The surface this nanobody covers on its target, the GTP-binding protein Era from a Paracoccaceae bacterium, is made up of strands and an adjoining helix. It offers exposed backbone, aromatic rings and a scattering of charges. All structures and binding outcomes here are computed, and none is measured.

Target sequence: MQDKSDVRITAEIWIAAYRASLERQGIPIYINKAGDKSAGAILVKVSTTGGHASLYHRVPNMNGQRFWTIFDTNAQEVINETINKQCSFDPDLWVLEIEDPKGRHLLDEFNF

Starting binder: EVQLVESGGGLVQAGGSLRLSCVASGIDLSSSNQAWYRQPPGNERDWVATIFDGGTSYADSVKGRFTVSRDNAKNTLYLQMNSLEPEDTATYYCWDLKAEIWGQGTLVTVSS

The predicted pose of the binder on its target:
Amino acid sequence: MQDKSDVRITAEIWIAAYRASLERQGIPIYINKAGDKSAGAILVKVSTTGGHASLYHRVPNMNGQRFWTIFDTNAQEVINETINKQCSFDPDLWVLEIEDPKGRHLLDEFNF
Amino acid sequence: EVQLVESGGGLVQAGGSLRLSCVASGIDLSSSNQAWYRQPPGNERDWVATIFDGGTSYADSVKGRFTVSRDNAKNTLYLQMNSLEPEDTATYYCWDLKAEIWGQGTLVTVSS
């Protein structure tokens, strides 16, 4: 019973749009953990070659609008530990993983 | 009430040093990971440094000049900034990943 008349971007719609954009560029993307389809928060891990990754999260600016920024860039193990810690606090969390040697992620186009 | 309060900003000449503090109340910093961000005038908030269990990481633009540390007994996060450049001029913010909150920021102005 989650039919809403208001126009809002759900987590699953956002993720679908994001995946479509990455697929057009040939950038592999995986859902490592599914969260709440309506309002789940989203972490994006961008993996490069050499065992390194960057972790992105969406934060409010002074006007309350949200934008994507790095939380950390580090070895895969450290990024994975951070993600696991967040999942233990938030069972509704989505975790997406992008694999790209150049670290392309396109999140600047998806600050909504 | 959870709160982060940044301090230690000010006016400094290029080549100088400053130490920023972020005092937490209502949350235990040792149970989470933290990051420093900065917002240059008229620009978006940029990642600077992250502290996690077992280590630290830095944006390329500040590596070797900035050091993040945490004193768990004082529940305080620090950013030691050395060899400051005019491009380091910004409002500096701390972030706690578990609590998902900003402080109010502290202004650093680096004059040439």

Residues are numbered sequentially along each chain, without an antibody scheme. Each mutant carries one replacement in the binder and is compared with the parent, the best design so far.

Problem: The binder's E100, in CDR3, only grazes the target's Q86. Will E100L let the binder engage the target more strongly?

Solution: No, much less strongly, the prediction says. The mutant has no reliable pose. So faint a contact hardly explains this, though a greasy side chain may be ill suited to the edge of the interface.

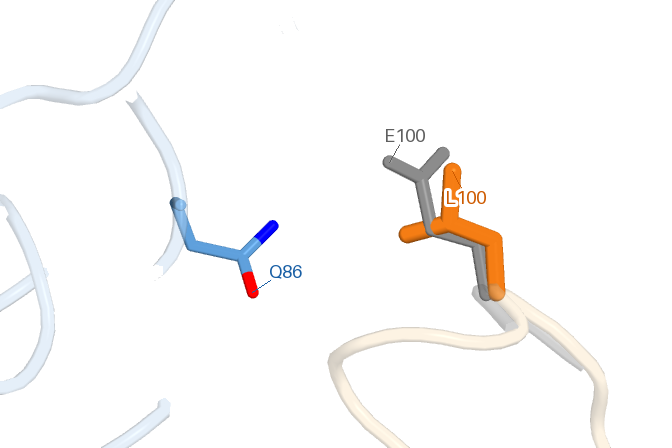
E100L on the parent's pose near the target's Q86, with the old side chain gray, the new one orange and target residues blue. These views use one predicted model apiece and draw its polar contacts as dashes; the text goes by what most predictions agree on, which may be fewer bonds.

Problem: D53, in the binder's CDR2, forms a salt bridge with the target's K85. Does the binder bind better with D53A?

Solution: No, it is predicted to bind far worse. Alanine rests against K85 but has no charge to pair with it, which probably accounts for the loss.

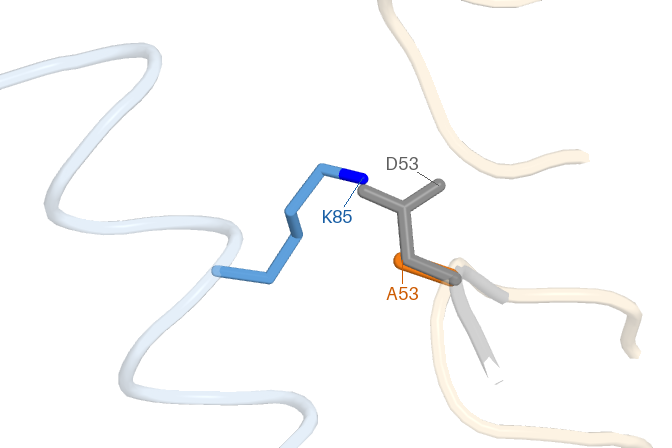
D53A beside the target's K85, with the parent laid onto the mutant's pose.

Problem: The binder's T50, in CDR2, hydrogen-bonds to the backbone of the target's F71 and packs against F71 and D72. Tell me whether T50F leaves binding better or worse.

Solution: Far worse, as modelled, with no dependable placement on the target. Phenylalanine gives up the hydroxyl and probably crowds a spot close to the target's backbone.

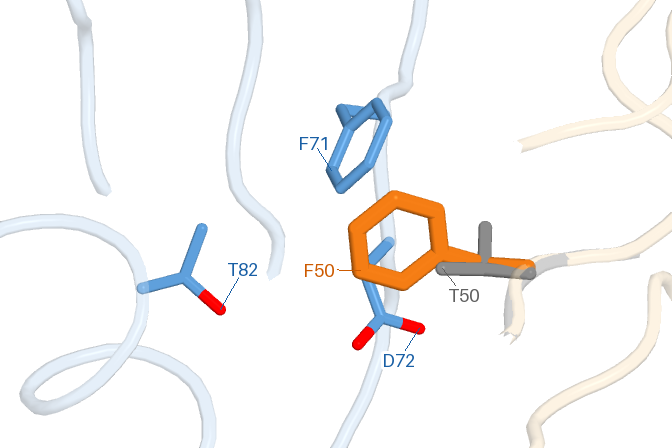
T50F on the parent's pose, with the target's F71, D72 and T82.

Problem: S32, in the binder's CDR1, just brushes the target's K85. Will S32I strengthen the interaction?

Solution: No, predicted binding is weaker. Isoleucine lies against the target's Q86 and F89, and the binder's W102 gains packing on the target's P60. These added contacts do not explain the decline, and they show that touching more need not help.

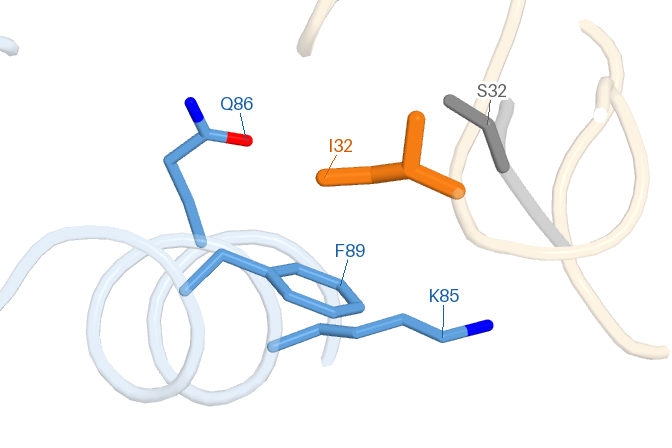
S32I with the target's K85, Q86 and F89.

Problem: The binder's L97, in CDR3, nestles against the target's F71 and Q86. Does the binder do better with L97V?

Solution: No, far worse in the prediction, which finds no trustworthy pose. Valine is still hydrophobic, but it is shorter and branches nearer the backbone, so it may fail to reach the ring of F71.

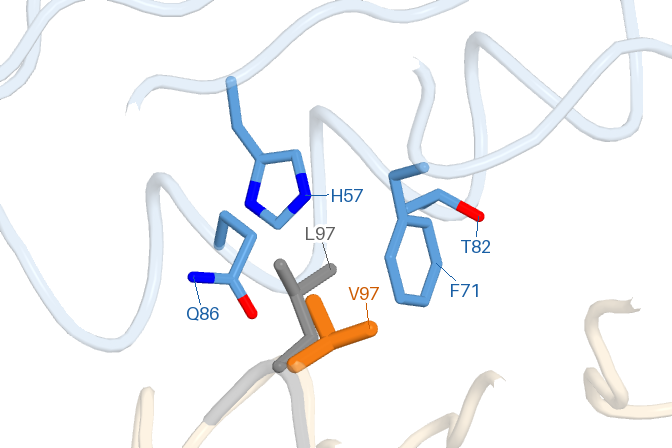
L97V on the parent's pose, with the target's H57, F71, T82 and Q86.

Problem: Tell me whether L97F, replacing that same leucine against the target's F71 and Q86, leaves binding better or worse.

Solution: Much worse, by computation, and the pose is again uncertain. A rigid ring may be too bulky here. With both a smaller and a larger hydrophobic residue losing, shape seems to matter.

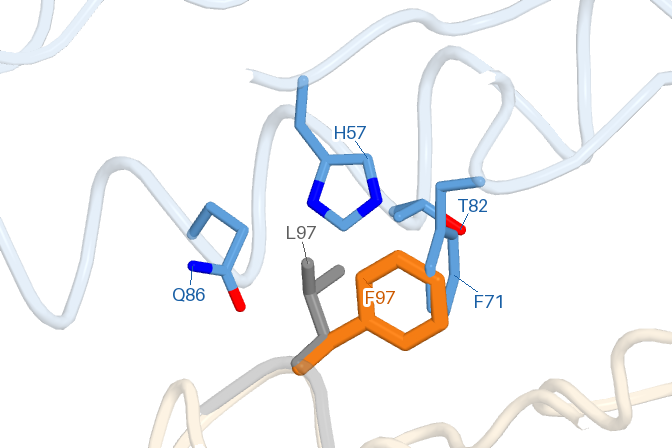
L97F on the parent's pose, with the target's H57, F71, T82 and Q86.

Problem: The binder's T50 meets the target's F71 and D72 and bonds to the F71 backbone. Will T50I let the binder engage more strongly?

Solution: No, it is expected to engage far less strongly, and no clear pose emerges. Isoleucine branches as threonine does, but it is larger and cannot supply the side-chain hydrogen bond.

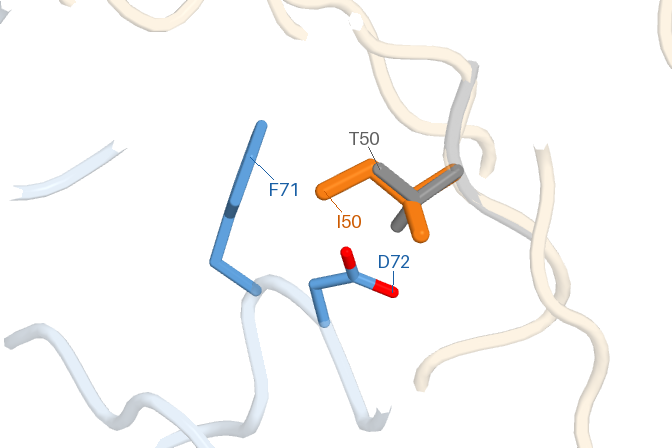
T50I on the parent's pose, with the target's F71 and D72.

Problem: Does the binder bind better with T50V, which puts a methyl in place of the hydroxyl facing the target's F71 backbone?

Solution: No, predicted binding is far worse, without a settled pose. Valine is nearly the same shape as threonine, so this result points most directly to the hydrogen bond as important.

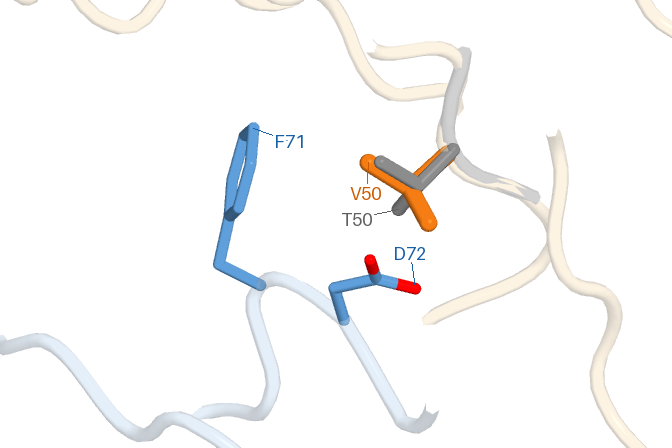
T50V on the parent's pose, with the target's F71 and D72.

Problem: T50S keeps the binder's hydroxyl and removes the methyl from the threonine lying against the target's F71 and D72. Tell me whether binding is better or worse.

Solution: Far worse, as predicted. Serine retains the backbone hydrogen bond and the D72 contact but no longer packs on F71. Other contacts shift too: the binder's N33 moves its hydrogen bond from the target's T82 to Q86, and the binder's Y37 stops packing on the target's I70. The hydroxyl alone appears insufficient, perhaps because the methyl steadies the fit.

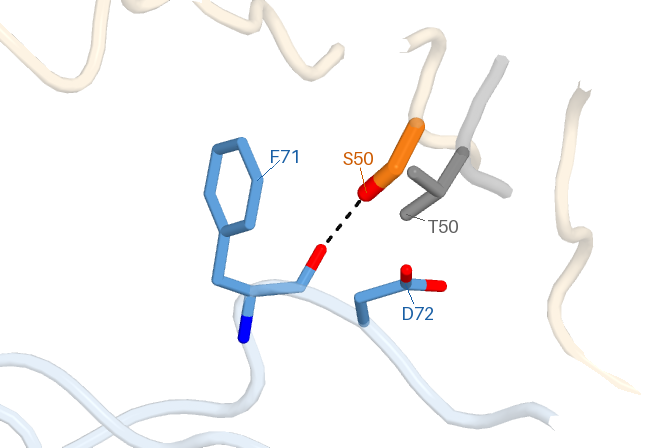
T50S with the target's F71 and D72.

Problem: Will T50N, which offers an amide where the binder's threonine meets the target's F71 and D72, give a stronger grip?

Solution: No, the modelled grip is much weaker, and the binder cannot be placed with confidence. Asparagine can form hydrogen bonds, but its polar atoms sit farther out and probably miss the geometry threonine provides.

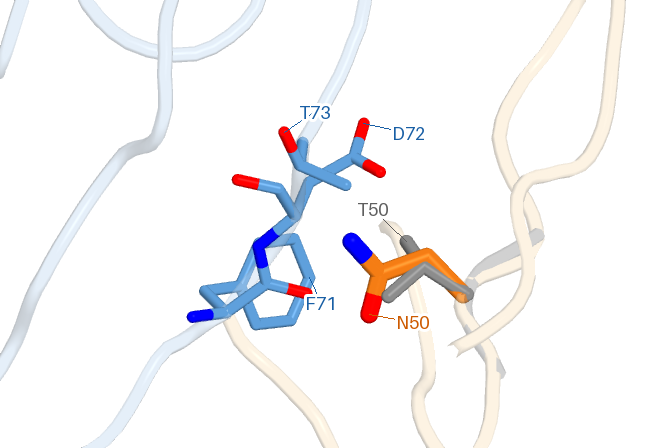
T50N on the parent's pose, with the target's F71, D72 and T73.

Problem: The binder's E100 makes only glancing contact with the target's Q86. Does the binder bind better with E100Q?

Solution: Yes, it is predicted to bind better, and this mutant becomes the parent. Glutamine still only skims Q86, and the binder's Y37 loses packing on the target's I70, so these contacts do not explain the gain. Given the leucine result, the position may prefer a side chain that is uncharged yet polar.

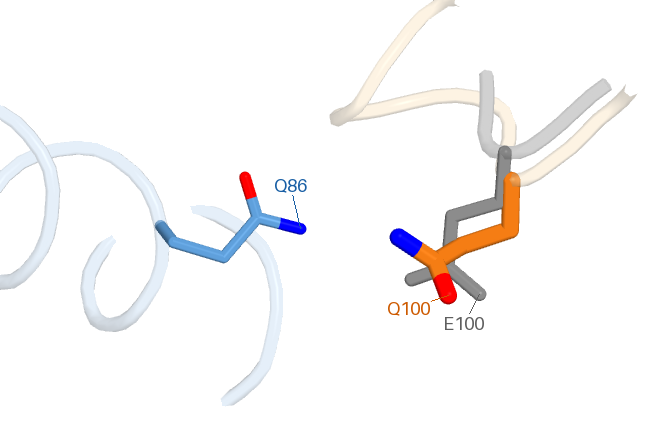
E100Q beside the target's Q86.

Problem: A35, in the binder's CDR1, sits against the target's F71. Tell me whether A35F leaves binding better or worse than the parent's.

Solution: Far worse, according to the prediction, which yields no firm pose. Aromatic rings can stack well, but alanine already reaches F71, suggesting that there is no room for another ring.

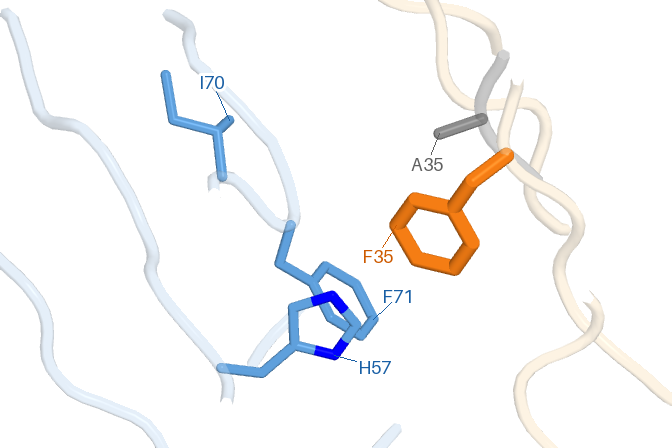
A35F with the target's H57, I70 and F71.

Problem: In the current parent, L97 packs against the target's F71 and Q86, and its backbone hydrogen-bonds to Q86. Will L97E let the binder engage more strongly?

Solution: No, far less strongly, as computed, and the pose is unreliable. Glutamate would press a charge against an aromatic ring, likely paying to shed its water while giving up leucine's hydrophobic fit.

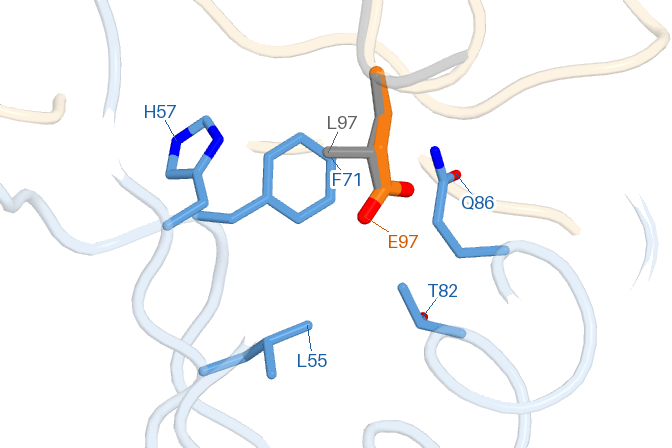
L97E on the parent's pose, with the target's L55, H57, F71, T82 and Q86.

Problem: The binder's D53 pairs its charge with the target's K85. Does the binder fare better with D53Q?

Solution: No, its predicted binding is much worse. Glutamine scarcely reaches K85. Together with the alanine mutant, this suggests that neither packing nor neutral polarity can stand in for the salt bridge.

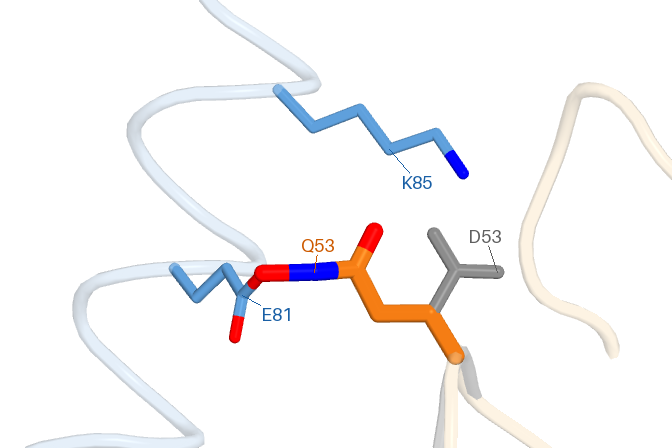
D53Q with the target's E81 and K85.

Problem: Tell me whether L97S, at the binder's leucine that contacts the target's F71 and Q86, leaves binding better or worse.

Solution: Much worse, in the model. The binder adopts a different pose, with serine touching and hydrogen-bonding to the target's E99. A small polar residue probably cannot anchor CDR3 against F71, and the new bond does not compensate.

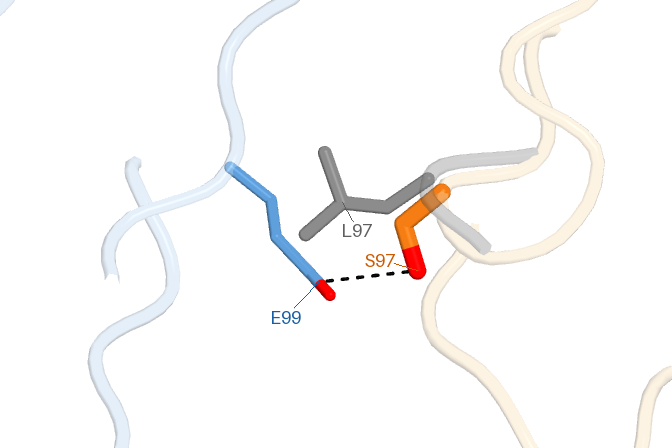
L97S beside the target's E99, with the parent laid onto the mutant's pose.

Problem: F52, in the binder's CDR2, lies against the target's N74 and V78. Will F52S let the binder engage more strongly?

Solution: Yes, more strongly in the prediction, so the new parent carries F52S along with E100Q. Serine only lightly touches the target's D72, V78 and T82. The binder's D53 now packs against the target's K85 as well as pairing with it, although it also nears the like-charged E81, and the binder's N33 loses its hydrogen bond to the target's T82. Removing the ring may let CDR2 settle closer to the helix.

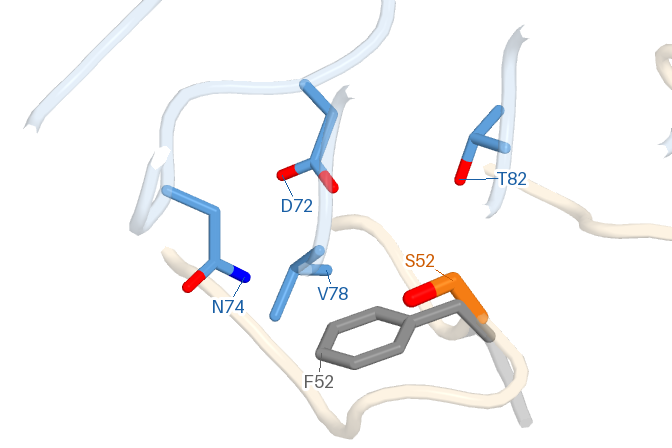
F52S with the target's D72, N74, V78 and T82.

Problem: The binder's S52 skims the target's D72, V78 and T82. Does the binder bind better with S52D?

Solution: No, it is expected to bind far worse. The aspartate sits close to the target's D72, and the binder's D53 loses its packing on the target's K85. Repulsion between the neighbouring acids is the likely cause.

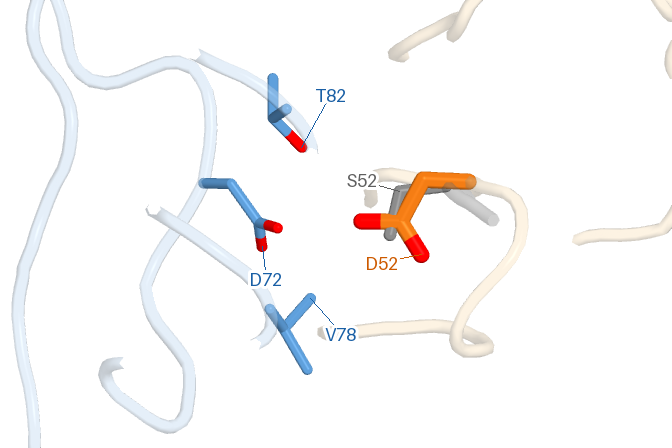
S52D with the target's D72, V78 and T82.

Problem: K98, in the binder's CDR3, leans on the target's F89. Tell me whether K98M leaves binding better or worse.

Solution: Neither; predicted binding looks about equal, and the parent keeps its lysine. Methionine also packs on F89, suggesting that this contact depends on a long, flexible chain more than on charge.

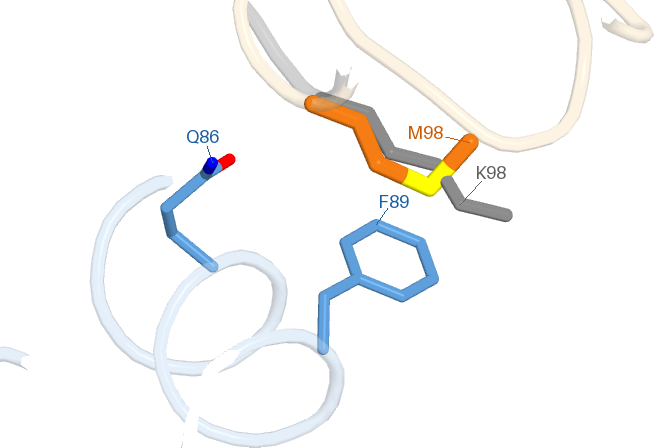
K98M with the target's Q86 and F89.

The best design overall carries F52S and E100Q. It is predicted to bind far better than the starting binder, with a confidently modelled interface.

Final binder: EVQLVESGGGLVQAGGSLRLSCVASGIDLSSSNQAWYRQPPGNERDWVATISDGGTSYADSVKGRFTVSRDNAKNTLYLQMNSLEPEDTATYYCWDLKAQIWGQGTLVTVSS

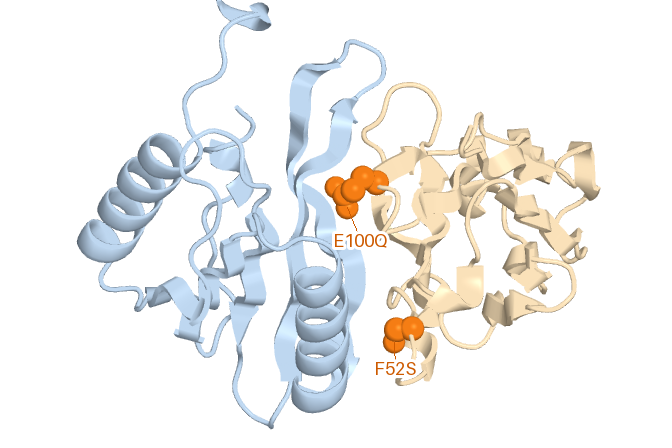
The final complex, with the target pale blue, the binder pale orange and side chains that differ from the start as orange spheres.

The predictions favor a binder fitted closely around the target's F71. That means threonine at binder position 50, offering both a hydroxyl to the backbone and a methyl for packing, leucine at 97, and a small residue such as alanine at 35. The binder's N33, W47 and W95 also surround that ring, while its Y37, S57 and W102 hydrogen-bond along the target's strands and their edge, though none of these was varied.

Toward the helix, the predictions favor aspartate at binder position 53 for the target's K85, a small neutral serine at 52, and glutamine at 100. Either lysine or methionine serves at 98, against the target's F89. They disfavor changes of size or polarity around F71, an acid facing the target's D72, loss of the K85 salt bridge, and hydrophobic replacements at binder positions 32 and 100.